Biochemist: The target is L-fucose mutarotase 3 from Hyphomicrobiales: MLKGIRAELNGDILQALCNMGHGDYLVISDMNFPSESIARQTRLGKLLSMENIPAPQAIDAILSVFPLDTPIQPSVGRMEVIGKPNEIPPLQQEVQAVVDRAEGKPSPMYPVERMAFYEIAKKAYCVIATGELRFYGCFLLTKGVIPAEEALR

The starting minibinder is: GPEEYAGLSPAERQDRIRDAVPSGLVTLYRIRALVMNGAPPSWPERLLAAFEAEYGYLDALSPDVRAMYEKVKRAVAEARREFDRRGIHDN

Here is the predicted structure of the unmutated complex.
């Protein structure tokens, strides 16, 4: 553990988040997602885990250090309910609140069809598997930039 | 872009297409969401132009990705028409 760093963020996760470049994206996955097989196809090539941590808490911890790609809205993707792109399940409403707080403004997530989500995930930087048990607990986070004056603080 | 694509062997083209498709899908879903959320039309238009500049070899994309692109392109055009109708009708 480190001063000022959420305890949920282990060393392997911190290294991955740091090594991602502007525009790289990562996958947050629930317990039903094929995380291991997809992670092996990602740029990192191995699965990262936040065991027993539900997706809203995991994303809250990540966004405490990870800049979103704010100039290109929307910067967070969600797996859509099959055939219902406008339906936002309670789990995803919790995540939406986390994203809005991190951005300081309403920041609607973009829905992604399930099969497209799998294809997108294979080319992510990494997959971070959570302990999320609810359905549709899968998300895409795209890394933004930190201005030099903020980075030097 | 088309210039980089034109100099590639068939195998290199397939590799480039395979590697580019997932990023293109992310962009297409972002554009769709901007339209669905009622963003000012210049926002999805700008992303669509960037998509077209990056993926100028669109006829090489899979049928499913091409269909998504065409659907998104129509949605952006409709959003622009709706916006202009509101502004034009103030006259």
């Amino acid at each position: 553990m480190l001063k000022g760093i959420r305890a949920e963020l282990n060393g392997d996760i911190l290294q991955a988040l740091c090594n991602m470049g502007h525009g790289d994206y990562l996958v947050i996955s629930d317990m039903n997602f094929p995380s291991e097989s997809i992670a092996r196809q990602t740029r990192l090539g191995k699965l990262l885990s936040m065991e027993n941590i539900p997706a809203p808490q995991a994303i809250d911890a990540i966004l405490s250090v990870f800049p979103l790609d704010t100039p290109i809205q929307p910067s967070v993707g969600r797996m859509e309910v099959i055939g219902k792109p406008n339906e936002i399940p309670p789990l995803q409403q919790e995540v939406q609140a986390v994203v809005d707080r991190a951005e300081g403004k309403p920041s609607p997530m973009y829905p992604v069809e399930r099969m497209a989500f799998y294809e997108i995930a294979k080319k992510a930087y990494c997959v971070i598997a959570t302990g999320e048990l609810r359905f549709y607990g899968c998300f895409l986070l795209t890394k933004g930039v930190i201005p030099a004056e903020e980075a030097l603080r | 872009g088309p210039e980089e694509y034109a100099g590639l062997s068939p195998a290199e083209r397939q590799d480039r297409i395979r590697d580019a498709v997932p990023s293109g899908l992310v962009t297409l879903y972002r554009i769709r969401a901007l339209v669905m959320n009622g963003a000012p039309p210049s926002w999805p238009e700008r992303l669509l132009a960037a998509f077209e500049a990056e993926y100028g070899y669109l006829d090489a994309l899979s049928p499913d990705v091409r269909a998504m692109y065409e659907k998104v392109k129509r949605a952006v055009a409709e959003a622009r028409r709706e916006f202009d109708r509101r502004g034009i009708h103030d006259n």

Structural biologist: Every structure and binding outcome here comes from computation, not from experiment.

Biochemist: The first design is R18→E, in binder helix 1, where the arginine only grazes the target's K123. True or false: it weakens predicted binding.

Structural biologist: False; predicted binding barely shifts, and the starting design remains the baseline. The glutamate makes no lasting contact, so this position probably lies too far out for its charge to matter much.

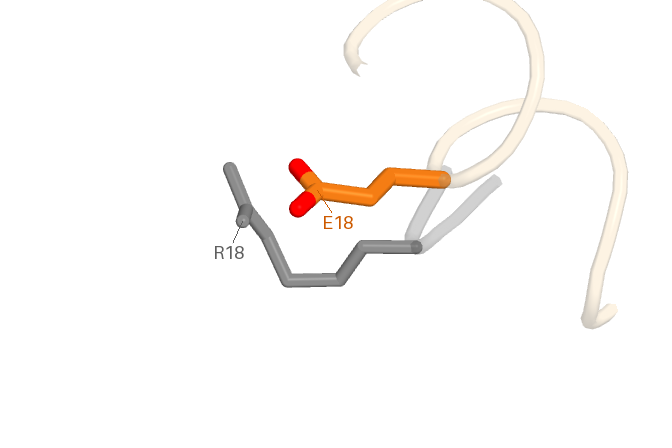
R18→E, with the old side chain gray and the new one orange; target residues, blue in close-ups, are too distant to appear here. The close-ups each come from a single predicted structure, whose polar contacts are dashed; some don't hold up in repeat predictions, and the text doesn't count them.

Biochemist: Y29, also in helix 1, rests against the target's Y110, V112, E113 and A116, and hydrogen-bonds to E113. What happens to affinity with Y29→L?

Structural biologist: Predicted affinity falls, so tyrosine stays. Leucine still touches Y110 and V112, but has no hydroxyl and seems too short to reach E113 and A116. Elsewhere, binder P22 picks up target E119, while binder M36 loses target P85.

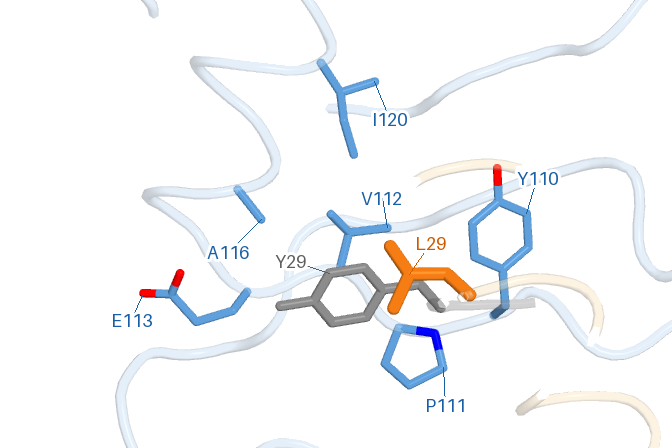
Y29→L beside the target's Y110, V112, E113 and A116.

Biochemist: Its neighbour R30 touches the target's I72, P74, Y110 and T142, hydrogen-bonding to T142 and the P74 backbone. Is R30→W likely to reinforce the interaction?

Structural biologist: No, it is predicted to undermine it severely, and the baseline stands. No reliable bound arrangement emerges, so I can't describe new contacts. A broad, rigid indole may not fit where a flexible arginine does.

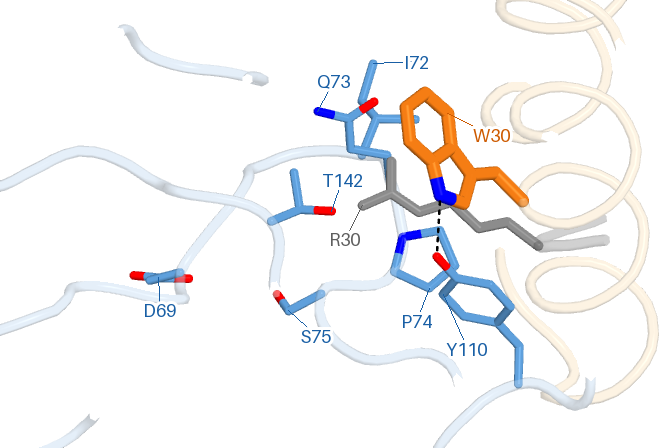
R30→W among the target's I72, P74, Y110 and T142.

Biochemist: L25, in helix 1, leans on the target's I120. Does L25→I make this a better binder?

Structural biologist: No, a far worse one in the predictions, so leucine stays. The binder can't be placed with confidence, leaving no contacts to explain it. Isoleucine branches nearer the backbone, which might disturb the helix or the fit against I120 despite its identical mass.

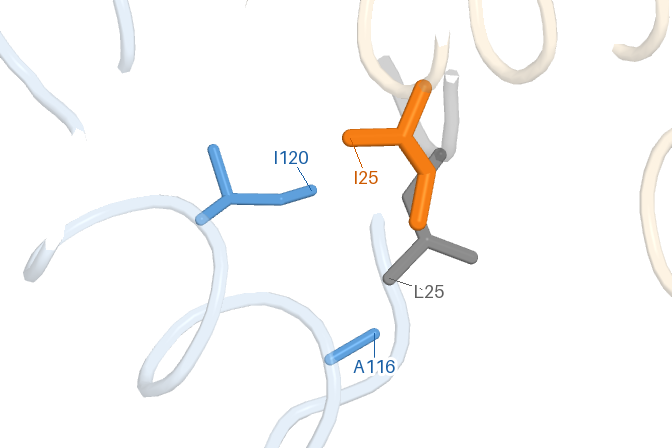
L25→I near the target's A116 and I120.

Biochemist: P22, a turn earlier in that helix, sits against the target's K123. Is P22→Y an upgrade over the baseline?

Structural biologist: No, it's a large predicted downgrade, and it is dropped. The docking becomes uncertain. My inference is that the helix passes too close to the target here to accommodate an aromatic ring.

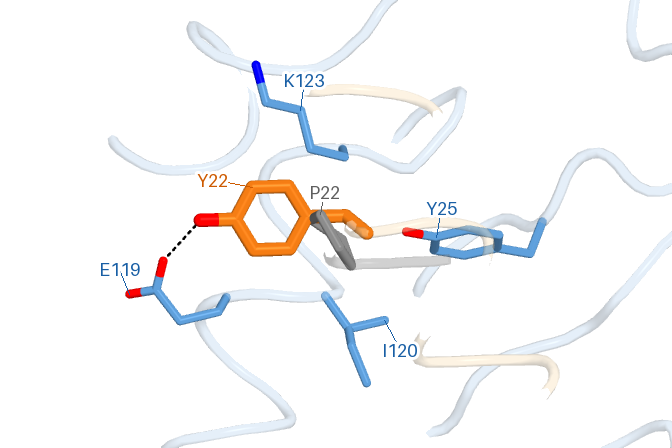
P22→Y with the target's Y25, E119, I120 and K123.

Biochemist: Give me a call on P22→W, replacing that same proline against target K123: keep, cut, or indifferent?

Structural biologist: Cut; computed binding worsens sharply. Again there is no trustworthy complex to inspect. Tryptophan is larger still than tyrosine, so crowding could account for both results.

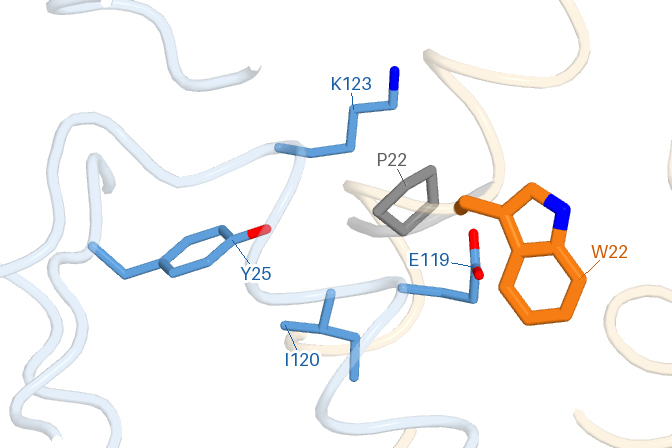
P22→W with the target's Y25, E119, I120 and K123.

Biochemist: Back to binder R30, with its hydrogen bonds to the target's P74 backbone and T142. True or false: R30→M makes a weaker binder.

Structural biologist: False; modelled binding hardly moves, and the baseline keeps arginine. Methionine lies against the target's Q73, P74 and Y110 without those hydrogen bonds, and binder Y29 loses its bond to target E113. New contacts may compensate: binder W43 meets target I72, and binder L47 meets target Q73.

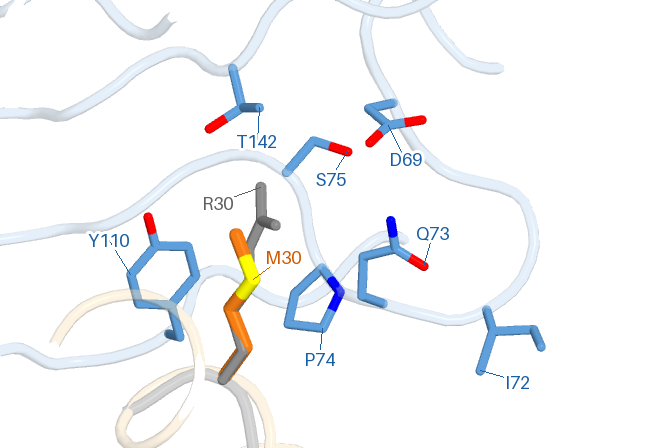
R30→M among the target's I72, Q73, P74, Y110 and T142.

Biochemist: What happens to affinity with R30→H, in the arginine's spot beside the target's I72, P74, Y110 and T142?

Structural biologist: Predicted affinity falls steeply, so the baseline is unchanged. The model offers no dependable placement for the binder. Histidine and tryptophan both carry stiff rings, whereas methionine is tolerated, suggesting that this site prefers a slender chain.

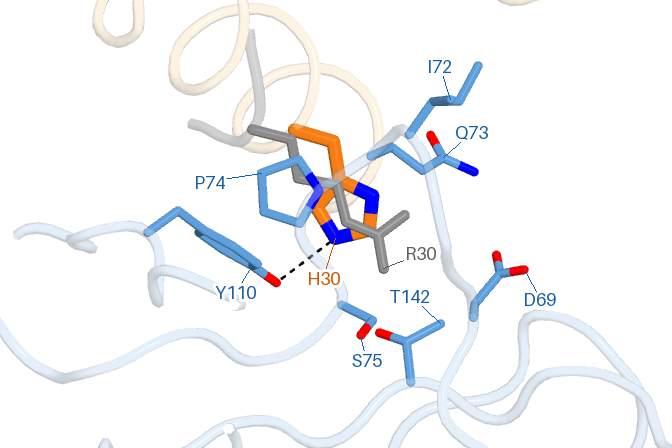
R30→H among the target's I72, P74, Y110 and T142.

Biochemist: R32, in helix 1, forms a salt bridge with the target's E80 and a hydrogen bond to its P111 backbone. Is R32→H likely to reinforce the interaction?

Structural biologist: No, the prediction is that it undermines it, so arginine stays. Histidine, shorter and mostly uncharged, holds no stable contact, probably because it can't span the gap. Binder Y29 also lets go of target E113, and binder R30 stops resting on target P74. Binder Y29, R30 and A33 newly touch target P111, Q73 and P74 respectively, apparently without making up the loss.

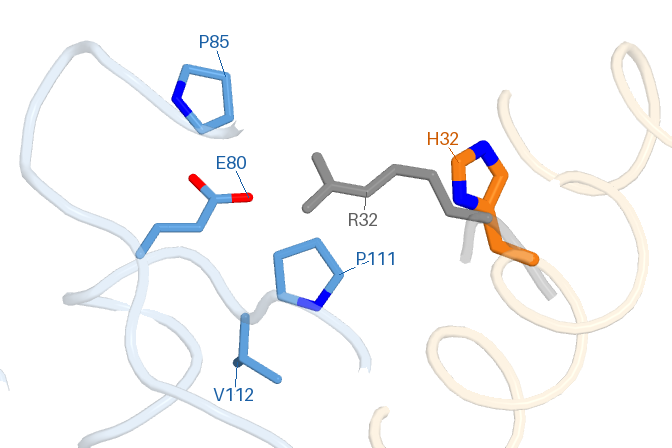
R32→H near the target's E80, P85 and P111.

Biochemist: Does R30→K make a better binder? It replaces the arginine that touches target I72 and Y110 and bonds to P74 and T142.

Structural biologist: Yes, it's predicted to, and this design becomes the baseline. Lysine lies along the target's P74 and Y110, with neither hydrogen bond in this model. The contacts don't explain the gain, though a slimmer, flexible, positive side chain may fit more easily.

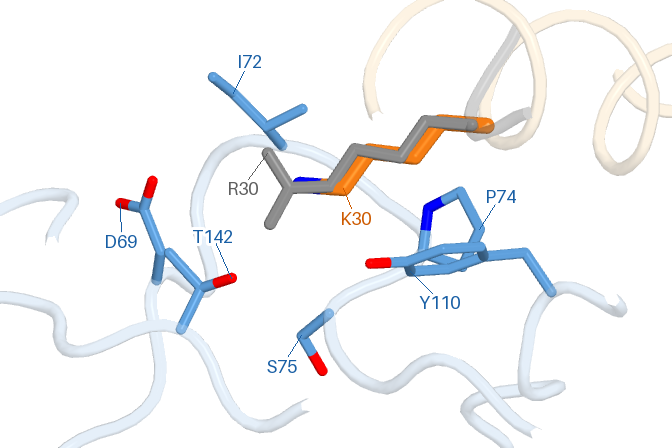
R30→K among the target's I72, P74, Y110 and T142.

Biochemist: D64, over in binder helix 3, has no consistent contact with the target. Is D64→M an upgrade over the new baseline?

Structural biologist: Yes, a predicted upgrade, carried forward alongside K30. Methionine settles against M115, A116 and E119 on a target helix. It probably helps by covering nonpolar surface that aspartate can't reach, and removing a negative charge near E119 may contribute.

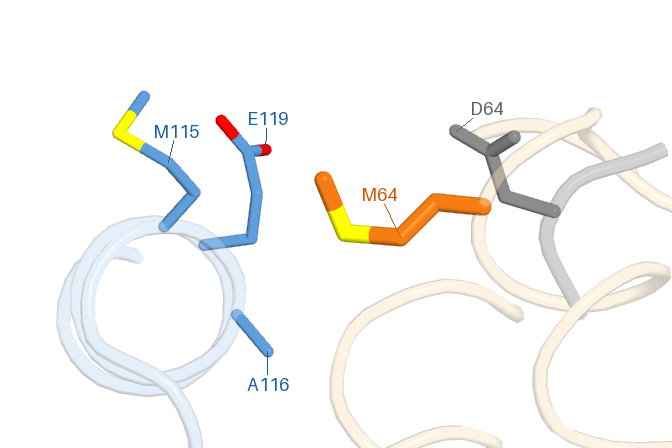
D64→M beside the target's M115, A116 and E119.

Biochemist: Binder Y29 still contacts the target's Y110, V112 and A116 and bonds to E113. What happens to affinity when Y29→L enters this baseline?

Structural biologist: Computed affinity falls a long way, and tyrosine is retained. Leucine again keeps only Y110 and V112. Binder M36 comes away from target P85 and P111, although binder N37 gains target P108. Both leucine designs suggest that the tyrosine helps seat the neighbouring stretch of helix.

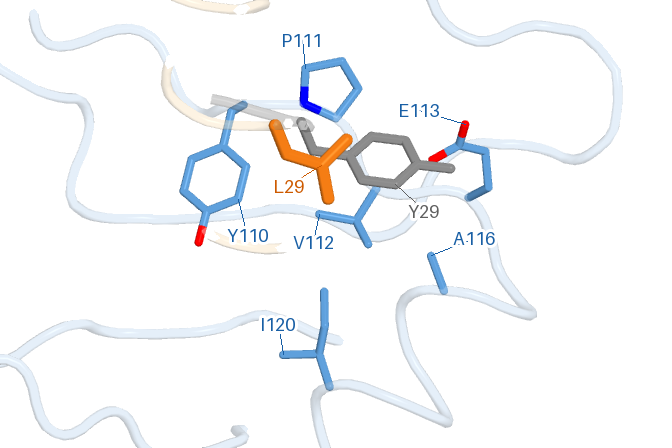
Y29→L with the target's Y110, P111, V112, E113 and A116.

Biochemist: L47, in binder helix 2, currently touches the target's Q73. True or false: L47→S makes a weaker binder.

Structural biologist: False; expected binding is about level, and leucine remains in the baseline. Serine hydrogen-bonds to Q73 instead. A glutamine offers both a carbon chain and a polar amide, so one kind of contact plausibly stands in for the other.

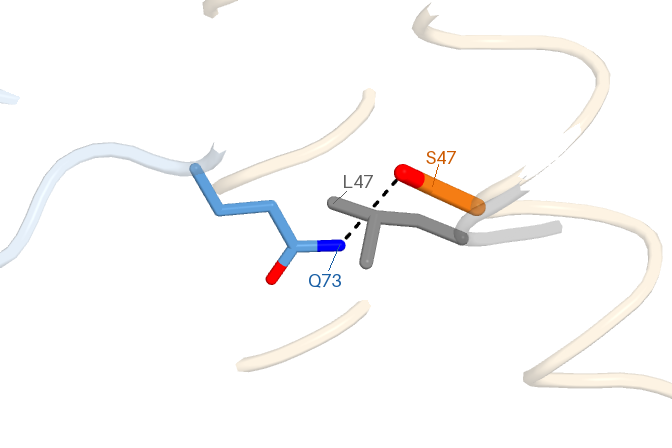
L47→S next to the target's Q73.

Biochemist: Binder R32 still pairs with target E80 and bonds to the P111 backbone. With K30 and M64 in the binder, is R32→H likely to reinforce the interaction?

Structural biologist: No, the modelled interaction is badly undermined, and the substitution is dropped. Histidine again finds no regular partner. Binder Y29 loses target E113 and binder M36 loses target P85, while binder V26, Y29 and K30 gain contacts with target Y25, P111 and T142 respectively. The arginine's polar links seem hard to replace.

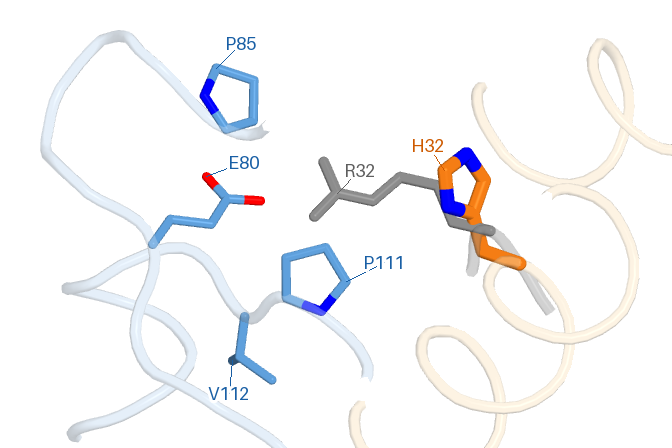
R32→H with the target's E80, P85, P111 and V112.

Biochemist: Does P22→A, at the helix 1 proline resting on target K123, make this a better binder?

Structural biologist: Yes, by the predictions it does, and A22 joins the baseline. Alanine keeps the K123 contact. Binder D15 now forms a salt bridge with that lysine and binder D19 nestles against it, though binder L25 loses target A116. Alanine probably suits the site because it is small, unlike the aromatics, and favors a helix more than proline does.

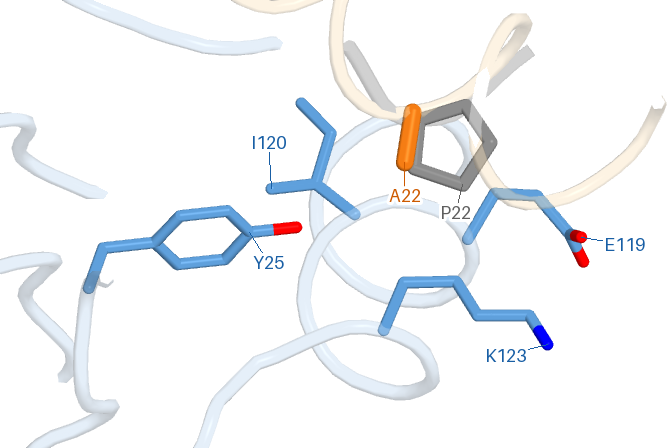
P22→A near the target's Y25, E119, I120 and K123.

Biochemist: In this baseline, binder K30 touches the target's P74 and Y110 and also hydrogen-bonds to the P74 backbone. Is K30→T an upgrade?

Structural biologist: No, it's a sideways move in predicted binding, so lysine stays. Threonine touches the same residues without the hydrogen bond. That suggests length and positive charge are both dispensable here; what the tolerated residues share is the absence of an aromatic ring.

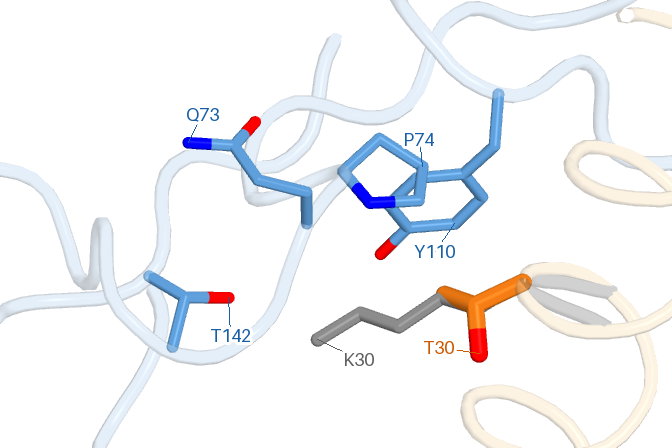
K30→T among the target's Q73, P74, Y110 and T142.

Biochemist: Give me a call on R32→Y, replacing the arginine that links to the target's E80 and P111: keep, cut, or indifferent?

Structural biologist: Cut; predicted binding worsens. Tyrosine makes no persistent contact, binder Y29 loses target E113, and binder K30 loses its bond to target P74. Like histidine, tyrosine presumably lacks the combination of reach and positive charge that E80 calls for.

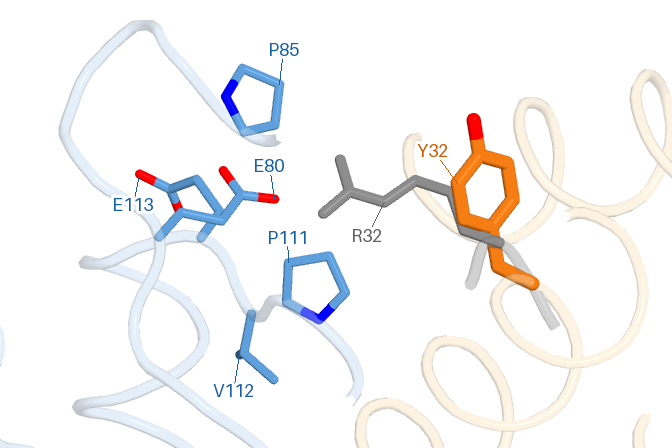
R32→Y near the target's E80, P85, P111 and E113.

Biochemist: Which design comes out best overall?

Structural biologist: The one carrying P22→A, R30→K and D64→M, which is predicted to bind far better than the start and has a confidently modelled interface: GPEEYAGLSPAERQDRIRDAVASGLVTLYKIRALVMNGAPPSWPERLLAAFEAEYGYLDALSPMVRAMYEKVKRAVAEARREFDRRGIHDN

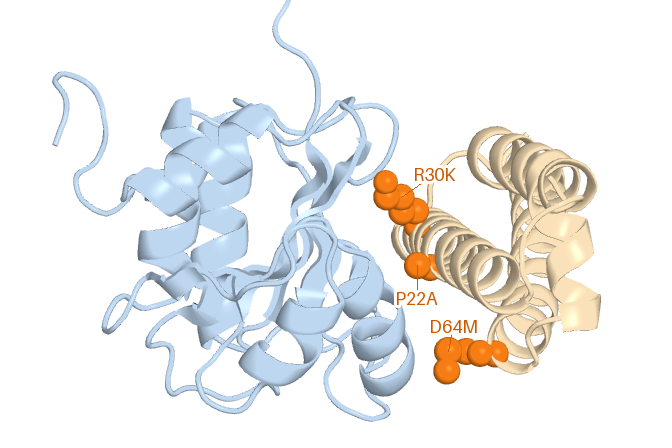
The final complex, with the target pale blue, the binder pale orange and the side chains that differ from the start as orange spheres.

Biochemist: So what does this target want from a binder?

Structural biologist: The predictions favor an interface carried mainly by helix 1. Tyrosine at binder position 29 covers the target's Y110, V112 and A116 and bonds to E113, while arginine at 32 reaches target E80 and the P111 backbone. These may support each other, since every replacement at 32 also costs the tyrosine its E113 bond.

They also favor a small, helix-friendly alanine at 22, with binder D15 and D19 pairing with target K123, and leucine at 25 against target I120. Lysine is preferred to arginine at 30, beside target P74 and Y110, though threonine does about as well. From helix 3, methionine at 64 extends the interface onto target M115, A116 and E119. Binder positions 18 and 47 look more forgiving, on one substitution each.

What the predictions disfavor is a large aromatic at 22, isoleucine at 25, leucine at 29, tryptophan or histidine at 30, and trading the arginine at 32 for histidine or tyrosine.